Substitutions in a nanobody against a DUF1827 family protein

The target was a small protein of the DUF1827 family, and the binder was a nanobody of 115 residues.

Target sequence: MMHLIDVTNSYRDLVQRQLAATNSQFVKVYSLGNTTVVYSETADKIEIVMENHKRPIRQDEVEFVIKRLIHEDRIYDITVDKSRKIISITCDR

Starting nanobody: QLQLVESGGGLVQAGGSMRLSCAASRNIANALVGWHRQAPGKQRELVAKIYTGRTPYADSVKGRFTISRDNTKNTVYLQMNSLKVEDTAVYYCAALLLSALATYWGQGTQVTVSS

Predicted complex (target, then binder):
């Protein structure tokens, strides 16, 4: 059974870099098993970055994140960086 | 390797309807499939997506366009109603296969809406 666990406090350096490097108003970090999920909001965008250094991210993990973190009526775009094993999801707020 | 072929485009009068098809060379029931469009001189934009029982739309097409899927034919459709001149674009089908970590694109089909 999958759960998003808020681990933001364990990633304070990453959070500060994200806030400083972008116009992000809000950053959270979640653990989904071995997959790290970074959720960021700017004034007009939501960005979600999923990363797993040990294995490919599973389709059910992506489905779970979309269903939990993106409003059902918002259109989103998904990009994949195969070399970095990263999946990025973006949508308007 | 996945191949996508769009069809159904053409010339249509404003206010008219048109249905686009995206035929896949293999099963895409678990793919993240979307329709994109690119008007002359503009950046390509995402129009509609179908995945996990959700079918979100761009604000500019909500209420007029409907994305659907027939898994028995490995085909995704875009039903376009109440067409406007502003809908004139090349329409592309894209499918993301997470198992391959790859997005596959069709060659596009032209839609031209005349006033």
């Amino acid at each position: 059974m999958m759960h998003l666990i808020d681990v933001t406090n364990s990633y304070r350096d990453l959070v500060q870099r994200q806030l400083a490097a972008t116009n992000s108003q809000f950053v959270k970090v979640y653990s989904l098993g071995n997959t790290t999920v970074v959720y960021s909001e700017t004034a007009d965008k939501i960005e979600i970055v999923m990363e797993n250094h040990k294995r490919p991210i599973r389709q059910d993990e992506v489905e779970f994140v979309i269903k939990r973190l993106i409003h059902e009526d918002r259109i989103y775009d998904i990009t994949v960086d195969k070399s970095r094993k990263i999946i990025s999801i973006t949508c308007d707020r | 390797q996945l191949q996508l072929v769009e069809s159904g485009g053409g010339l249509v009068q404003a206010g008219g309807s048109m249905r686009l098809s995206c035929a896949a060379s293999r099963n895409i029931a678990n793919a993240l499939v979307g329709w994109h469009r690119q008007a002359p001189g503009k950046q390509r934009e995402l129009v509609a997506k179908i995945y996990t029982g959700r079918t979100p739309y761009a604000d500019s097409v909500k209420g007029r366009f409907t994305i659907s899927r027939d898994n028995t034919k490995n085909t995704v459709y875009l039903q376009m109603n109440s067409l406007k001149v502003e809908d004139t674009a090349v329409y592309y089908c894209a499918a993301l296969l997470l198992s391959a970590l790859a997005t596959y694109w069709g060659q596009g089909t032209q839609v031209t809406v005349s006033s």

The site took in a helical face of the target (Q59, V62, E63, I66 and K67), the following loop from I70 to Y76, and the strand residues D77, I78, V80 and I87, along with I57 and R84 in other loops. Numbering is sequential along each chain and follows no antibody scheme, and every substitution was made in the binder. Nothing here was measured: the structures and the effects on binding were all predicted.

1. The first step changed L to T at position 97, in CDR3, where the leucine had no consistent contact with the target. When this substitution was introduced, predicted binding weakened, and the starting design remained the running best. The variant could not be placed reliably on the target. Direct contacts did not explain the loss, although the leucine may have helped to shape the loop.

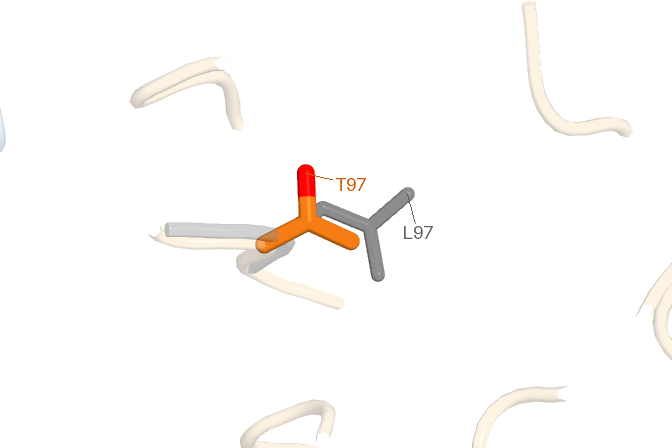
L to T at position 97, overlaid on the earlier pose, with the old side chain gray and the new one orange; target residues, blue in the close-ups, are too distant to be drawn here. These views use one predicted model apiece and draw its polar contacts as dashes; the discussion ignores those that don't recur across predictions.

2. Next came L to Q at position 98, where the CDR3 leucine lay against Q59 and V62 of the target helix. Upon this substitution, the complex was predicted to form less readily, and the leucine was kept. No dependable binding geometry emerged. A polar amide was probably a poor replacement for a hydrocarbon surface beside the target's valine.

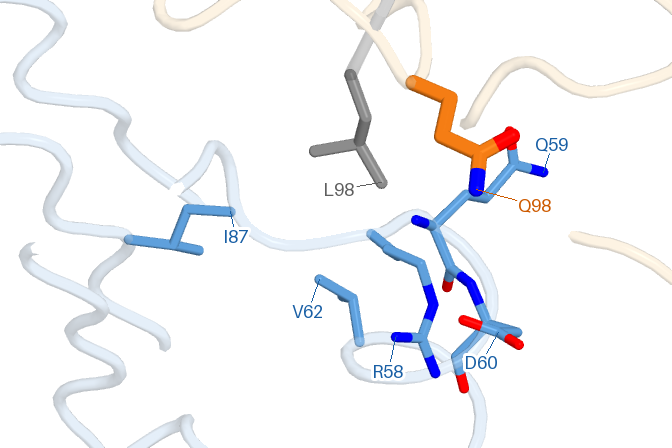
L to Q at position 98, overlaid on the earlier pose, with target residues R58, Q59, D60, V62 and I87.

3. This step combined T to Y at position 52 with R to E at position 54, both in CDR2. The threonine had touched target E63, while the arginine had hydrogen-bonded to the target backbone at I66, K67 and I70 and rested against K67 and E72. The pair was a predicted regression from the running best and was dropped. Its placement was uncertain. Glutamate could not have donated the arginine's hydrogen bonds, and tyrosine may have crowded the helix, but the two effects were not separated.

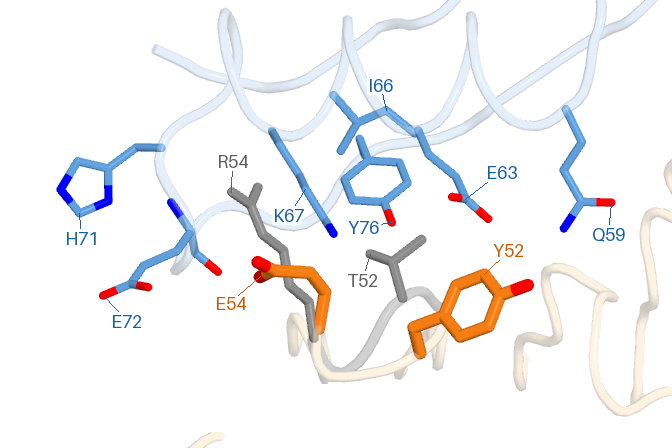
T to Y at position 52 and R to E at position 54, overlaid on the earlier pose, with target residues including E63, I66, K67 and E72.

4. Here N to R at position 30, in CDR1, accompanied R to E at position 54. The asparagine had made a backbone hydrogen bond to target Q59, and the arginine had engaged the end of the target helix. Following these substitutions, the modelled complex was less stable, so neither was retained. Again there was no convincing pose. Both pairs containing E54 had lost ground, which suggested, without proving, that an acid was unwelcome near target E72.

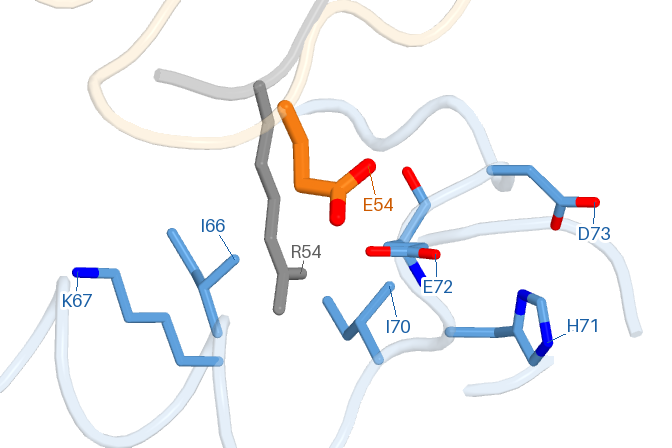
R to E at position 54, overlaid on the earlier pose, with target residues including I66, K67, I70 and E72.

5. The next substitution was K to I at position 49, where the CDR2 lysine leaned on target Y76. This form of the binder was predicted to grip the target far more tightly, and it became the running best. The isoleucine contacted both I75 and Y76 of the target. Elsewhere, binder L32 reached target Y76 and binder T52 reached target K67, while binder L96 lost target V80. A branched hydrocarbon probably suited this hydrophobic stretch of loop and avoided the cost of partly burying a charge.

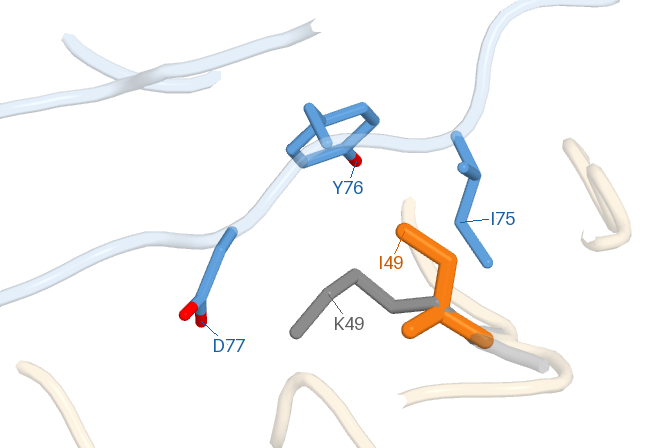
K to I at position 49, with target residues I75, Y76 and D77.

6. This step paired I to K at position 49 with P to Y at position 56, also in CDR2. The isoleucine had covered target I75 and Y76, and the proline had sat against target D73, R74 and I75. When both were introduced into the running best, predicted binding was greatly weakened, and the pair was discarded. No new contacts could be assigned with confidence. Restoring lysine presumably gave up the preceding gain, leaving the tyrosine's share unclear.

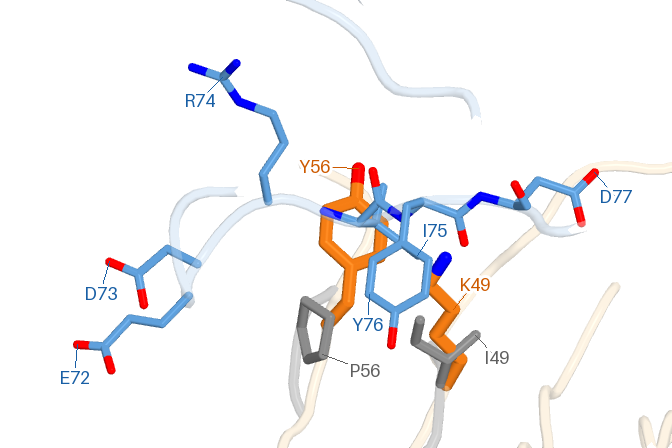
I to K at position 49 and P to Y at position 56, overlaid on the earlier pose, with target residues E72 through D77.

7. A single substitution, P to E at position 56, replaced the proline that met target D73, R74 and I75. Upon this change, the complex was expected to form much less readily, and proline stayed. The variant had no well-defined position on the target. Glutamate may have been repelled by the acidic residues of the target loop, or the binder may have missed proline's compact ring and restricted backbone.

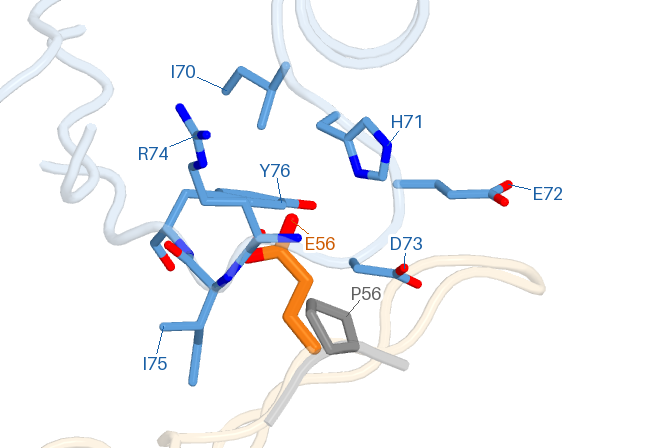
P to E at position 56, overlaid on the earlier pose, with target residues I70 through Y76.

8. Two substitutions came together, L to V at position 32 in CDR1 and T to D at position 52. The leucine had contacted target Y76 and I78, and the threonine target E63 and K67. The result was a predicted improvement on the running best, and both were carried forward alongside I49. Binder V32 kept only target Y76, while binder D52 lay against target K67 and formed a salt bridge with it. In CDR3, L98 gained target E63, and L101 gained target R84 and I87. Binder N30 and Y51 lost hydrogen bonds to target Q59, and Y51 also lost its packing against target E63. The charge pair was a plausible source of the gain, but the smaller valine may also have let the binder settle differently, and neither was tested alone.

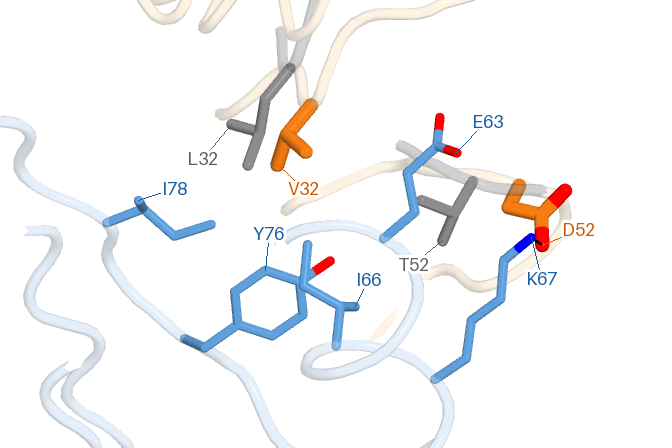
L to V at position 32 and T to D at position 52, with target residues E63, I66, K67, Y76 and I78.

9. The following step joined Y to F at position 51, in CDR2, with L to N at position 96, in CDR3. By now the tyrosine hydrogen-bonded to target E63 and rested on I66, while the leucine touched target I78. Following these substitutions, the computed complex was far less stable, and both were set aside. The new contacts were uncertain. One change removed a hydrogen-bonding hydroxyl and the other put a polar group at a hydrophobic contact, so either could have been responsible.

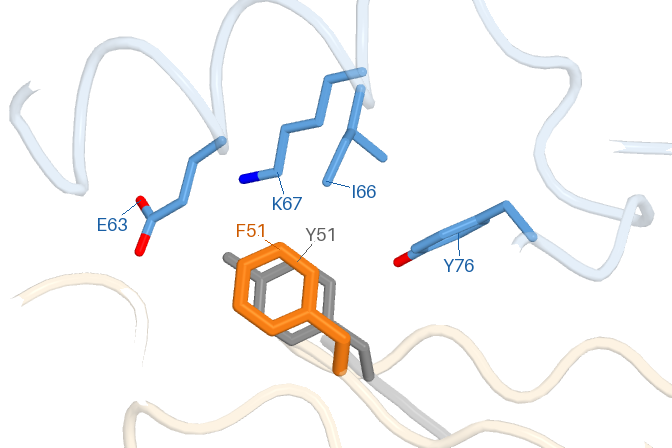
Y to F at position 51, with target residues E63, I66, K67 and Y76.

10. P to Y at position 56 was then made alone, opposite target D73, R74 and I75. The tyrosine form was predicted to hold the target far less tightly, leaving the running best unchanged. It gave no trustworthy pose. Since an uncharged residue also fared badly here, charge repulsion seemed a less complete explanation than loss of the proline's shape.

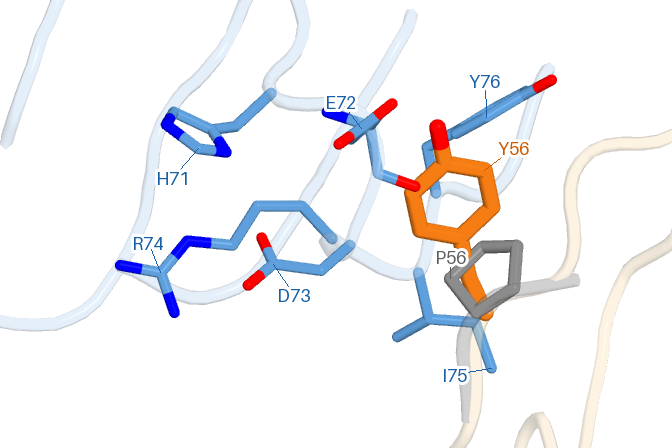
P to Y at position 56, overlaid on the earlier pose, with target residues H71 through Y76.

11. Y to L at position 51 replaced the side chain that bridged target E63 and I66. When leucine was introduced into the running best, modelled binding fell sharply, and tyrosine was retained. The leucine's contacts could not be established. Like phenylalanine, it was hydrophobic but had no hydroxyl, consistent with a role for the hydrogen bond to target E63, although losing the ring may also have mattered.

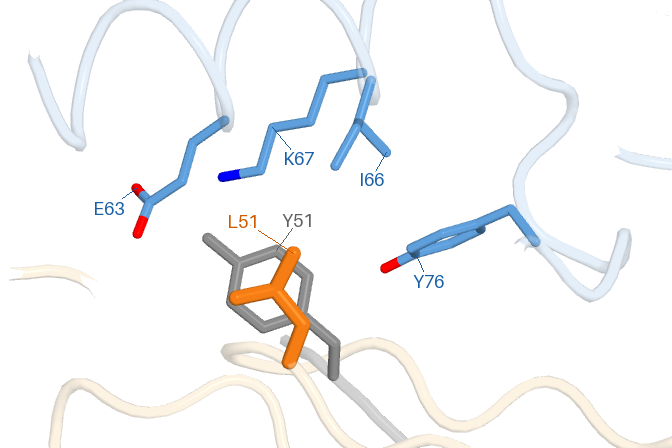
Y to L at position 51, with target residues E63, I66, K67 and Y76.

12. D to E at position 52 was combined with P to E at position 56. The aspartate had paired with target K67, and the proline had fitted against target D73 through I75. Upon these substitutions, the complex was predicted to form far less readily, and neither was kept. The binder's orientation was unresolved. Glutamate at position 56 had already been costly alone, so this step said little about the longer acid at position 52.

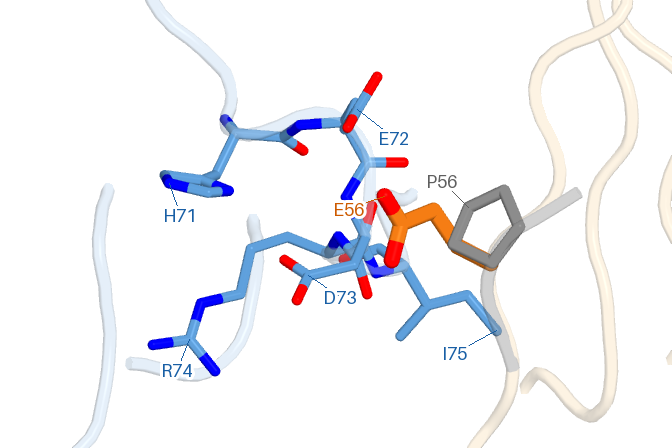
P to E at position 56, overlaid on the earlier pose, with target residues H71 through I75.

13. P to K at position 56 put a positive charge where the proline had touched target D73, R74 and I75. This was a large predicted regression from the running best and was not adopted. No reliable arrangement was found. Acidic, aromatic and basic replacements had now all done poorly, suggesting that the position depended on proline's rigidity or close fit.

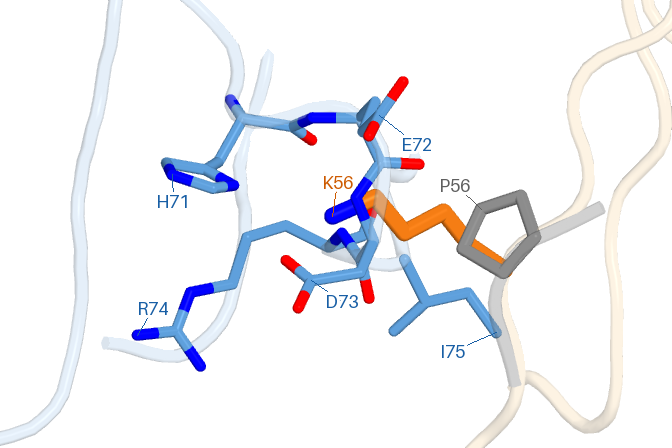
P to K at position 56, overlaid on the earlier pose, with target residues H71 through I75.

14. N to W at position 30 changed a CDR1 residue that by this stage only grazed target Q59 and E63. Following the substitution, the modelled complex was much less stable, and asparagine stayed. The tryptophan made no persistent contact with the target. Losing such marginal contacts hardly explained so large an effect; the bulky ring may have disturbed CDR1.

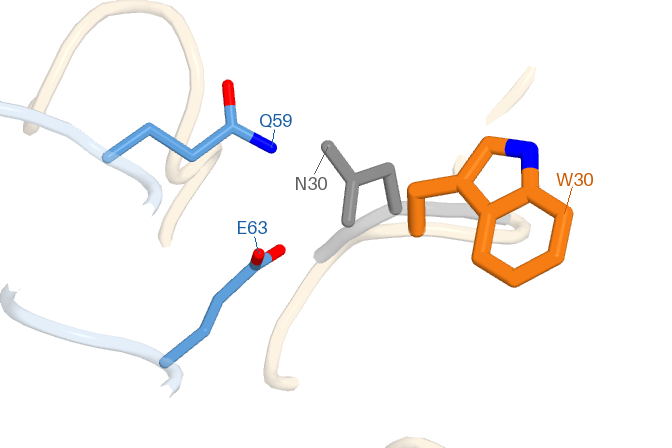
N to W at position 30, with target residues Q59 and E63.

15. V to M at position 32 came with S to K at position 99, in CDR3. The valine had rested on target Y76, whereas the serine had just brushed target Q59. This form was expected to grip the target far less tightly and was not taken forward. Its interface could not be modelled with confidence. Methionine may have been too long for the space, or lysine may have unsettled CDR3, but the step could not distinguish them.

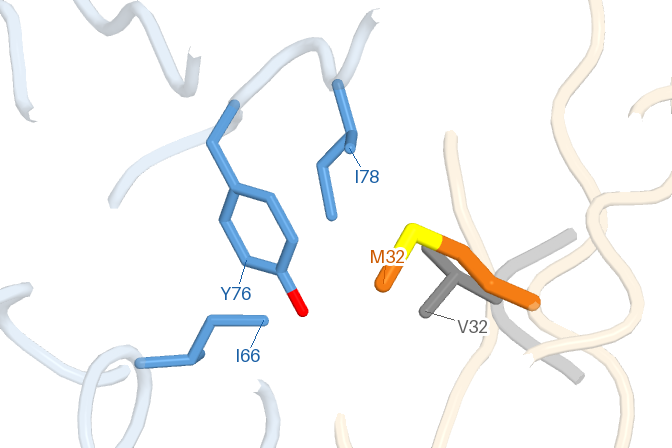
V to M at position 32, with target residues I66, Y76 and I78.

16. L to V at position 101 shortened a CDR3 side chain that contacted target V80, R84 and I87. When valine was introduced into the running best, predicted binding was greatly weakened, and leucine was kept. No clear binding mode remained. Because both residues were hydrophobic, the loss probably reflected valine's shorter reach or its branching next to the backbone.

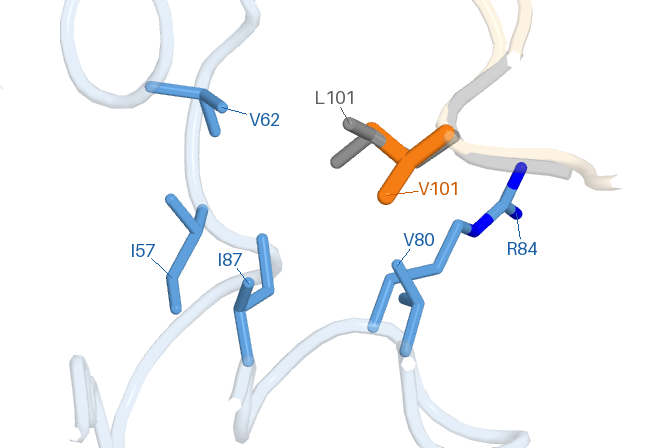
L to V at position 101, overlaid on the earlier pose, with target residues I57, V62, V80, R84 and I87.

The best design overall was the one from step 8, carrying L to V at position 32, K to I at position 49 and T to D at position 52. Its predicted binding ranked far above that of the start, and its interface was modelled with moderate confidence.

Final nanobody: QLQLVESGGGLVQAGGSMRLSCAASRNIANAVVGWHRQAPGKQRELVAIIYDGRTPYADSVKGRFTISRDNTKNTVYLQMNSLKVEDTAVYYCAALLLSALATYWGQGTQVTVSS

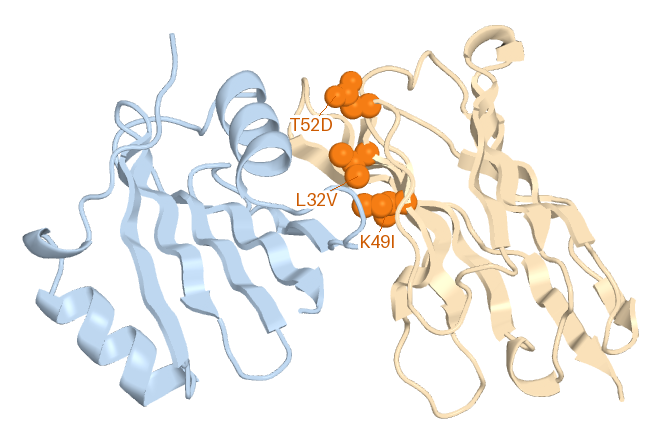
The whole final complex, with the target pale blue, the binder pale orange and the side chains that differ from the start as orange spheres.

Taken together, the predictions favored hydrophobic side chains of the appropriate size over the target's loop and strands. The clearest case was binder I49 against target I75 and Y76. Around it, framework L46 met target I75 and D77, binder V32 met target Y76, and binder L96 met target I78. Leucine was preferred to valine at position 101, against target V80, R84 and I87, while neighbouring binder A100 made a backbone hydrogen bond to target R84. Proline at position 56 outranked every replacement tried.

Along the target helix, the predictions favored leucine at binder position 98 beside V62, and tyrosine at position 51 to meet both E63 and I66. Aspartate at position 52 complemented target K67, though its benefit was seen only together with binder V32. Arginine remained at position 54, where its only contact in the final model was with target E72.

The changes to avoid in the binder, on these predictions, were lysine at position 49, loss of proline at 56, leucine at 51, tryptophan at 30, polar replacements for the leucines at 97 and 98, and a shorter side chain at 101. Glutamate at position 54 also looked unfavorable, but it was never tested alone.